Side-chain substitutions in a nanobody against a ModE-family regulator

The target is a putative ModE-family transcriptional regulator from Desulfovibrionaceae, possibly a single domain of it: MKRNPEIILRLRVWLEQEDQTYIGIGSTLLLQQVEKLGSLRKAAEALGMSYRRAWGKLKSAEERIGKPLVEKTKGKGQRFNLSPYGKEVMEEFLQFYLDVEEYATKRATEVLGMDVTKSGEFYRDDME

The starting binder is a nanobody, numbered sequentially along its chain: EVQLVESGGGLVQAGGSLRLSCVASGITLDDAYMAWYRQPPGNERDWVATILGSVTSYADSVKGRFTVSRDNAKNTLYLQMNSLEPEDTATYYCWDYKNKIWGQGTLVTVSS

This is the structural model for those sequences.
Amino acid sequence: MKRNPEIILRLRVWLEQEDQTYIGIGSTLLLQQVEKLGSLRKAAEALGMSYRRAWGKLKSAEERIGKPLVEKTKGKGQRFNLSPYGKEVMEEFLQFYLDVEEYATKRATEVLGMDVTKSGEFYRDDME
Amino acid sequence: EVQLVESGGGLVQAGGSLRLSCVASGITLDDAYMAWYRQPPGNERDWVATILGSVTSYADSVKGRFTVSRDNAKNTLYLQMNSLEPEDTATYYCWDYKNKIWGQGTLVTVSS
Repeated sequence: MKRNPEIILRLRVWLEQEDQTYIGIGSTLLLQQVEKLGSLRKAAEALGMSYRRAWGKLKSAEERIGKPLVEKTKGKGQRFNLSPYGKEVMEEFLQFYLDVEEYATKRATEVLGMDVTKSGEFYRDDME
Repeated sequence: EVQLVESGGGLVQAGGSLRLSCVASGITLDDAYMAWYRQPPGNERDWVATILGSVTSYADSVKGRFTVSRDNAKNTLYLQMNSLEPEDTATYYCWDYKNKIWGQGTLVTVSS
């Protein structure tokens, strides 16, 4: 019997504090795009997320963590960079996400007898 | 059109090193979600390593010996393989999760 077709693993993980999002993959990828593009609006667009939702995710995370995750650069325009803490949080959560995703893939083989493929599509408007 | 081309494979003795390259065209790699896989002769493809942005993850069998890196200026993903063992013999492929595209593979043969 032929093994196929491709089975896709989709994984969502986020952390909450006081019933509000602390950090999740959506806010983490948003930070990644802010670092790349220097603009929250462009970052949201790149992820297919509305600007209002992106702003909300960022401010909720900052509020729960108690530190700014982004900061405006001095000089011209409305350019944003990650704060040092924002970069650290982004990288730590991405590492956590990758570790969990890999473990889930391994366990699907061990427990379900299924070889699964990681999705590679993290963001949609309905992400945490 | 997205295309991935692996190179750098060859014959190497156990304990040796190789660096594989995966050159991408049609996409930029600077924050891509990509992986290296390998297919030993007569077996299925096995995951080797993943890179997402600045973060990497490795299969237990290669951890500490293999390193993934990216050169954004050359739009190239690398796999540095050290302390090679005969069981590392395989065709190595790079994979782009978003576009679901494989390269053609590059053969690595490790002799004892």

All structures and outcomes here come from computational prediction, and none has been measured in an assay.

The first mutant carries Y33F in CDR1 and is predicted to be deleterious. The binder's Tyr33 lies against target Leu98, Gly120 and Phe122 and hydrogen-bonds to Glu101. Phenylalanine keeps the ring but lacks the hydroxyl, and the mutant cannot be placed reliably on the target. This suggests that the hydroxyl helps to anchor the binder. The starting design remains the current lead.

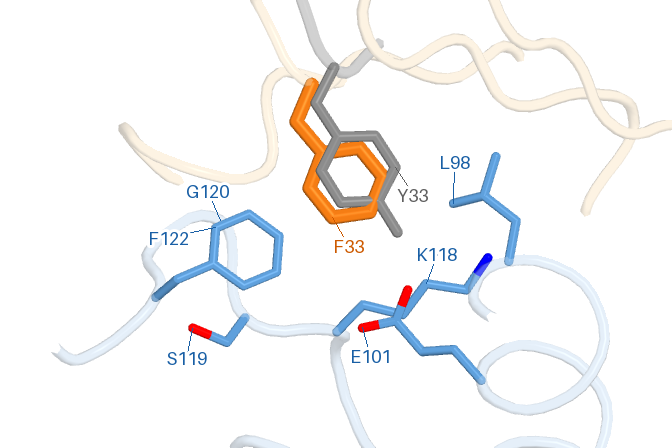
Y33F near target Leu98, Glu101, Gly120 and Phe122, with the old side chain in gray, the new one in orange and target residues in blue. Dashes in these pictures mark polar contacts in a single prediction; a bond that most other predictions lack is treated as absent in the text.

The substitution K100H, in CDR3, is predicted to be deleterious and is dropped. The binder's Lys100 only grazes target Ser119, yet with histidine the model finds no convincing binding mode. A flexible, charged side chain has given way to a shorter, mostly neutral ring, but so faint a contact does not explain the loss.

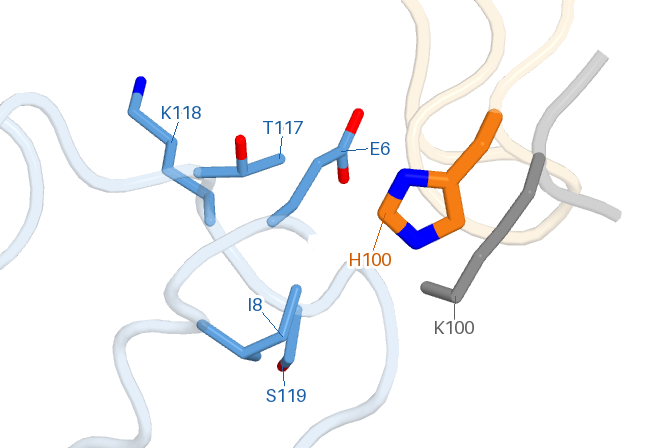
K100H near target Thr117, Lys118 and Ser119.

In CDR2, S57M is predicted to be neutral. The binder's Ser57 just reaches target Leu98 and Asp99, whereas the longer methionine rests on them and extends to Glu102. Meanwhile, the backbone hydrogen bond from binder Thr56 to target Gln95 disappears. The added packing may merely offset that loss, and serine stays.

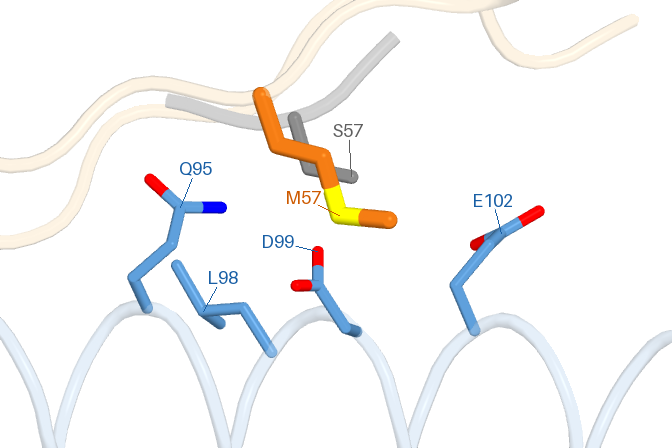
S57M near target Gln95, Leu98, Asp99 and Glu102.

For T50W, also in CDR2, the predicted effect is deleterious. The binder's Thr50 makes only glancing contact with target Leu98 and Lys118, and tryptophan leaves the complex without a dependable pose. The indole ring probably needs more room than this site offers, since a light contact need not mean an empty cavity. Threonine is kept.

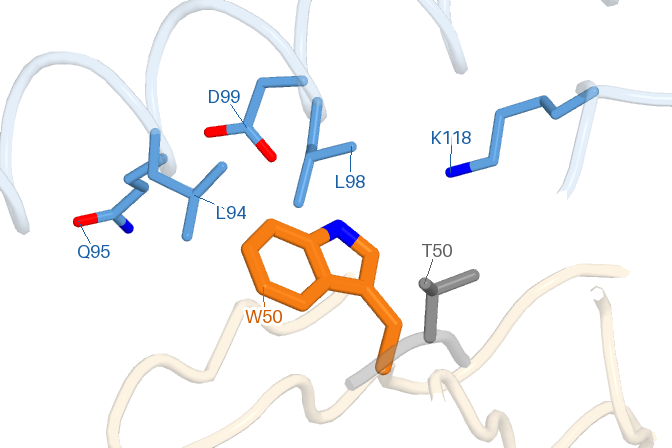
T50W near target Leu94, Leu98 and Lys118.

The CDR2 substitution G53Y is predicted to be beneficial. With no side chain, the binder's Gly53 scarcely meets target Gln32. Tyrosine spreads across Leu29, Gln32 and Leu94 of the target's helices, and binder Asp31 gains a hydrogen bond to Gln32. A broad ring suits such a surface, and covering the nonpolar leucines is a likely source of the gain. This mutant becomes the current lead.

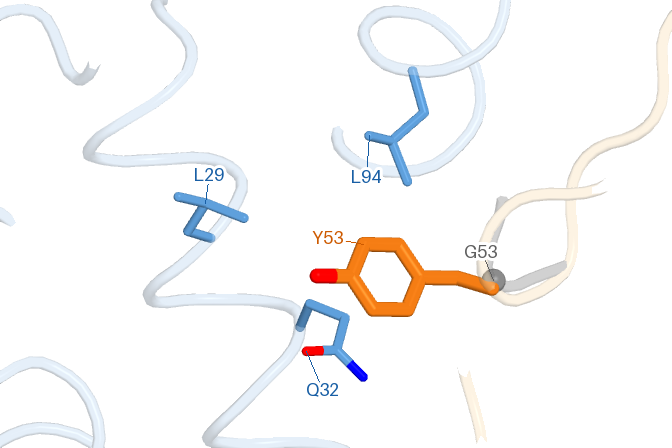
G53Y near target Leu29, Gln32 and Leu94.

In CDR1, D31P is predicted to be neutral. The binder's Asp31 hydrogen-bonds to target Gln32 and forms a salt bridge with Lys36, while proline makes no lasting contact. Around target Leu98, binder Thr50 and Ser57 gain packing as Tyr33 loses it. Either this rearrangement compensates or the aspartate's bonds are worth little. The current lead stands.

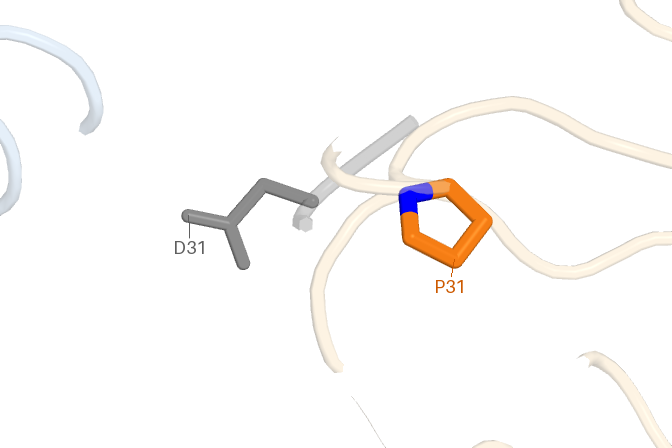
D31P, with the old binder laid onto the new pose and no target residue close enough to be drawn.

The mutant Y53K is predicted to be strongly deleterious and is discarded. The binder's Tyr53 covers target Leu29, Gln32 and Leu94, but with lysine no credible complex emerges. Lysine lacks a flat face, and its charge would be costly to bury against leucines, which may account for the size of the drop.

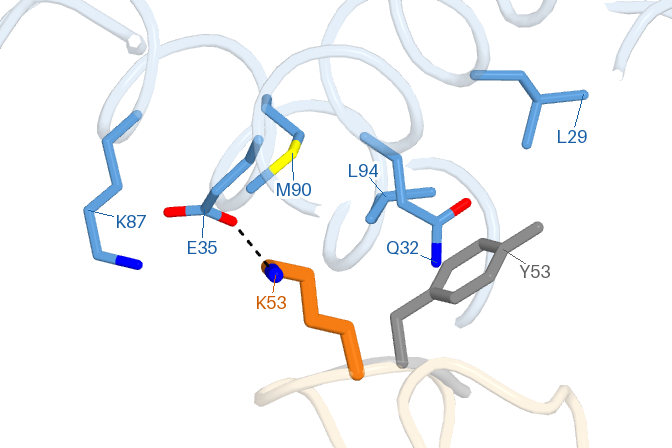
Y53K near target Leu29, Gln32 and Leu94.

At the same position, Y53Q is predicted to be deleterious. Glutamine still meets target Gln32 but gives up the tyrosine's contacts with Leu29 and Leu94. Binder Leu52 now packs against target Leu94, and binder Asp31 loses its hydrogen bond to Gln32. An uncharged amide appears less disruptive than lysine, though still a poor replacement for the ring, so tyrosine stays.

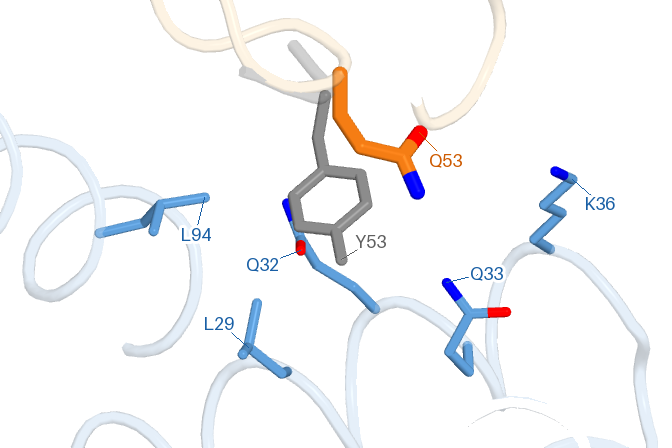
Y53Q near target Leu29, Gln32 and Leu94.

For D31G, the prediction is neutral. Removing the binder's side chain eliminates its hydrogen bond to target Gln32 and its salt bridge with Lys36, while binder Tyr33 gains packing against target Glu101. As with proline, the loss is tolerated, perhaps because water competes well for polar groups at an interface edge. Aspartate is retained.

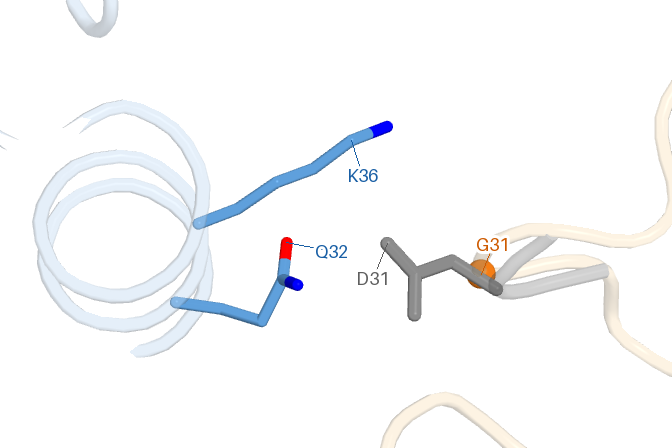
D31G near target Gln32 and Lys36.

The substitution V55A, in CDR2, is predicted to be beneficial. The binder's Val55 sits against target Glu91, Leu94, Gln95 and Leu98, and alanine keeps all of these except Glu91. Binder Ser54 trades its hydrogen bond to Glu91 for packing, binder Ser57 settles against Leu98, and binder Asp31 loses its hydrogen bond to target Gln32. A methyl group may let the loop fit the helix more comfortably than branched valine does. The mutant is now the current lead, carrying G53Y and V55A.

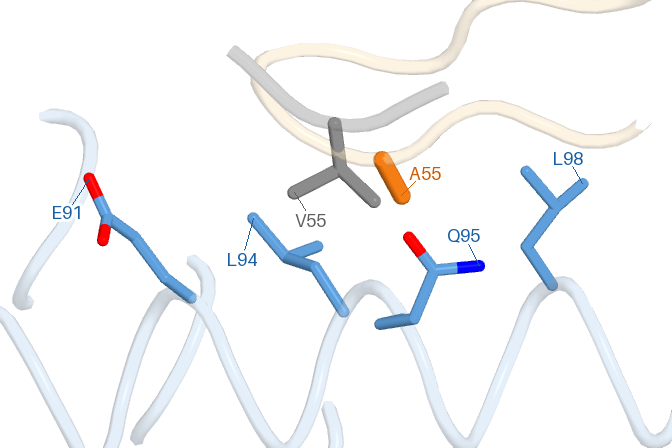
V55A near target Glu91, Leu94, Gln95 and Leu98.

In this new background, Y33F is predicted to be deleterious. The binder's Tyr33 here hydrogen-bonds to target Glu101 and Lys118 and packs against Leu98, Glu101, Gly120 and Phe122. Phenylalanine preserves much of the packing, losing Phe122 and adding Lys118, but can form no side-chain hydrogen bonds. Because the ring stays at the interface, this mutant points more directly to the hydroxyl, which can both donate to a carboxylate and accept from a lysine. Tyrosine is kept.

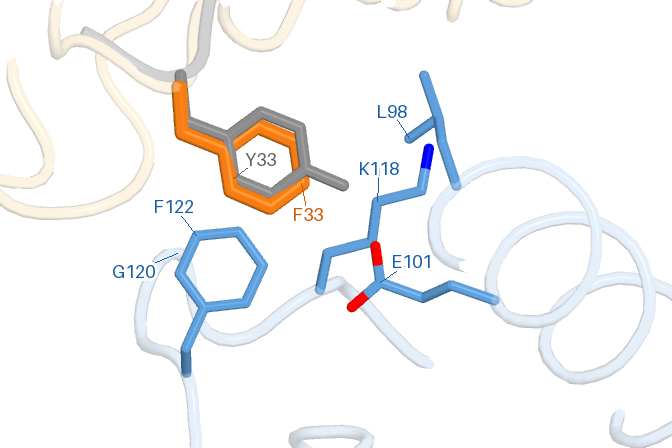
Y33F near target Leu98, Glu101, Lys118, Gly120 and Phe122.

The mutant D31S is predicted to be neutral and is not carried forward. The salt bridge from binder Asp31 to target Lys36 vanishes, and the small, polar serine finds no stable partner. Together with proline and glycine, this suggests that the charge at this position is dispensable.

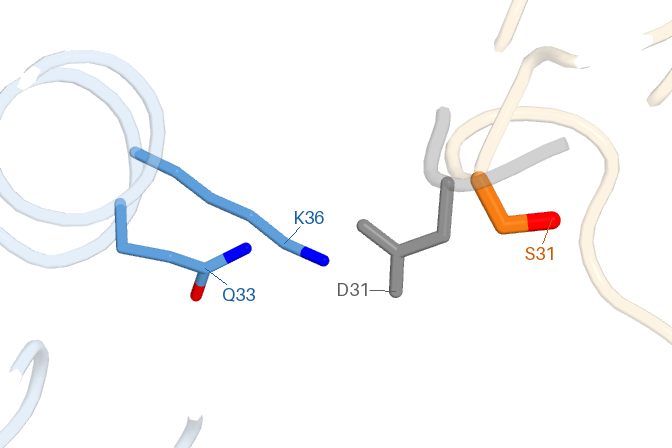
D31S near target Gln33 and Lys36.

In CDR1, T28D is predicted to be beneficial. The binder's Thr28 has no persistent contact with the target, whereas aspartate forms a salt bridge with Lys36, joining binder Asp30 and Asp31 around that lysine. Asp31 also gains a hydrogen bond to target Gln33, and binder Tyr33 loses contact with target Phe122. The carboxylate complements the lysine, but the gain could equally come from a shift in the loop once threonine is gone. The substitution joins G53Y and V55A in the current lead.

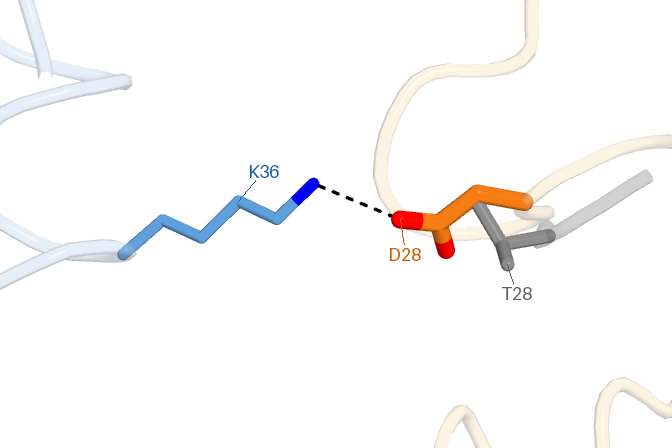
T28D near target Lys36.

For D31Y, the predicted effect is deleterious. Tyrosine lies against target Gln32 and Lys36 but forfeits the aspartate's salt bridge with Lys36 and hydrogen bond to Gln33. Binder Asp30 also loses its salt bridge, and binder Tyr33 loses its packing on target Leu98 and its hydrogen bond to Lys118. Binder Thr50 gains hydrogen bonds to target Glu102 and Lys118, and binder Leu52 meets Leu98, without making up the difference. Since smaller uncharged residues were tolerated, the ring's bulk is the likelier cause, apparently unsettling neighboring contacts. Aspartate stays.

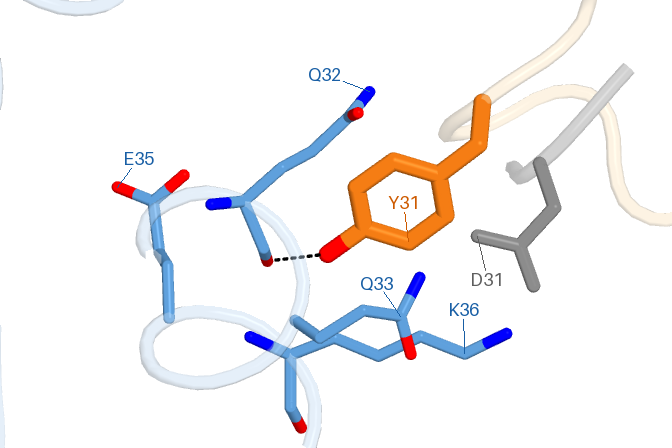
D31Y near target Gln32, Gln33 and Lys36.

The substitution Y53N is predicted to be deleterious. Asparagine touches target Gln32 and Leu94, just as the binder's Tyr53 now does, but offers a smaller, more polar surface. Binder Asp30 loses its salt bridge with target Lys36, and binder Asp31 its hydrogen bond to Gln33. Binder Tyr33 exchanges target Leu98 for Phe122, while binder Leu52 picks up Leu98 and Thr50 hydrogen-bonds to target Glu102. Reaching the same partners is apparently not enough without the ring's breadth, and the current lead is unchanged.

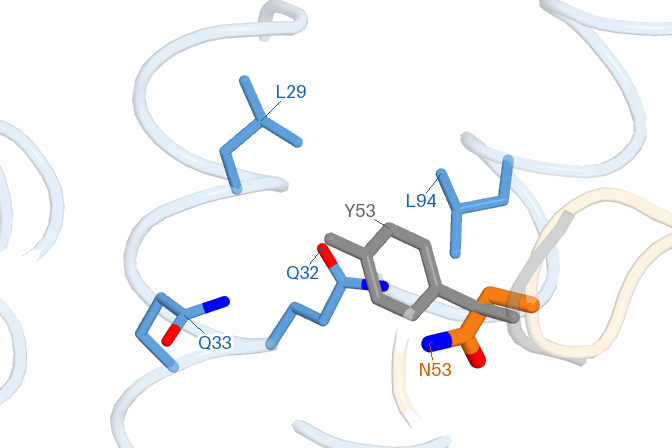
Y53N near target Leu29, Gln32 and Leu94.

In CDR2, L52T is predicted to be strongly deleterious. The binder's Leu52 packs against target Phe122, and with the shorter, more polar threonine the model cannot settle on a pose. Leucine plausibly supplies a key hydrophobic contact with that ring and may also support the shape of the loop. It is retained.

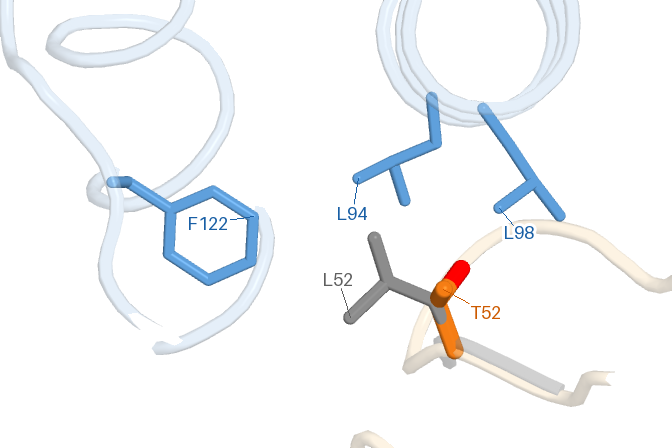
L52T near target Leu94, Leu98 and Phe122, with the mutant laid onto the earlier design's pose.

The mutant D28Q is predicted to be neutral. The salt bridge from binder Asp28 to target Lys36 is lost, and glutamine makes no regular contact in its place. The bridge alone is therefore unlikely to explain the earlier gain from T28D, whose cause the contacts leave unresolved. Aspartate remains in the current lead.

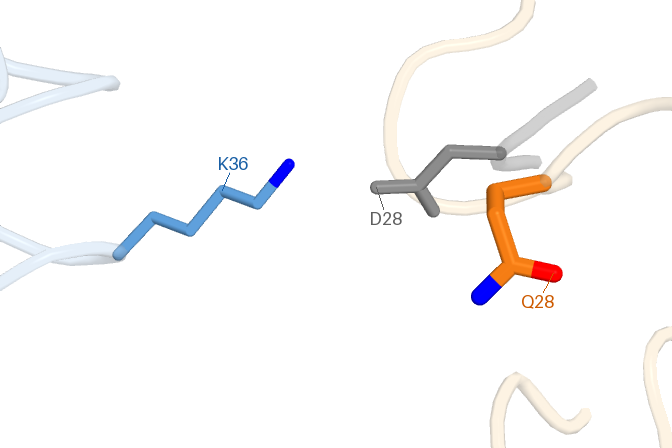
D28Q near target Lys36.

The best design overall carries T28D, G53Y and V55A. It is predicted to be far better than the starting nanobody, although confidence in its modelled interface is only moderate.

Its sequence is: EVQLVESGGGLVQAGGSLRLSCVASGIDLDDAYMAWYRQPPGNERDWVATILYSATSYADSVKGRFTVSRDNAKNTLYLQMNSLEPEDTATYYCWDYKNKIWGQGTLVTVSS

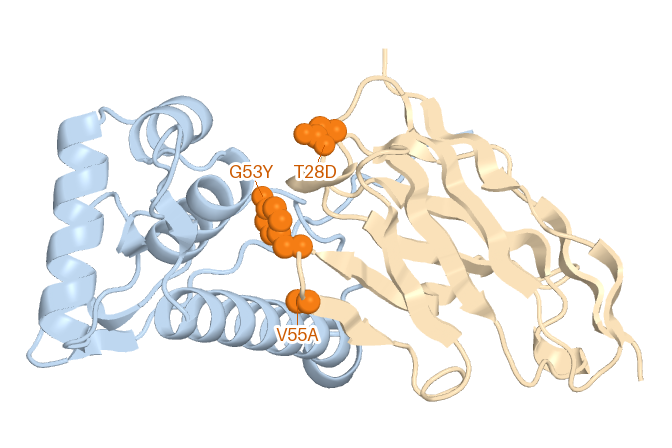
The whole final complex, with the target in pale blue, the binder in pale orange and the side chains that differ from the start as orange spheres.

The predictions favor a binder that fits closely over the target's nonpolar patch of Leu94, Leu98 and Phe122. In CDR2, this means leucine at position 52 against Phe122, tyrosine at 53 across Gln32 and Leu94, and a small alanine at 55 against Leu94, Gln95 and Leu98. In CDR1, position 33 calls for tyrosine, whose ring packs on target Leu98 and Gly120 while its hydroxyl bonds to Glu101 and Lys118. Binder aspartates at 28, 30 and 31 complement target Lys36, but the charge at either 28 or 31 can be removed with little predicted effect.

The predictions disfavor removing the hydroxyl at binder position 33, shortening Leu52 to threonine, and replacing Tyr53 with an amide or, especially, lysine. They also disfavor bulky rings at binder positions 31 and 50 and histidine in place of Lys100, while extra reach at 57 brings no advantage. Overall, they favor side chains sized to their sites, with hydrophobic coverage and the Tyr33 hydroxyl counting for more than any single salt bridge that was removed.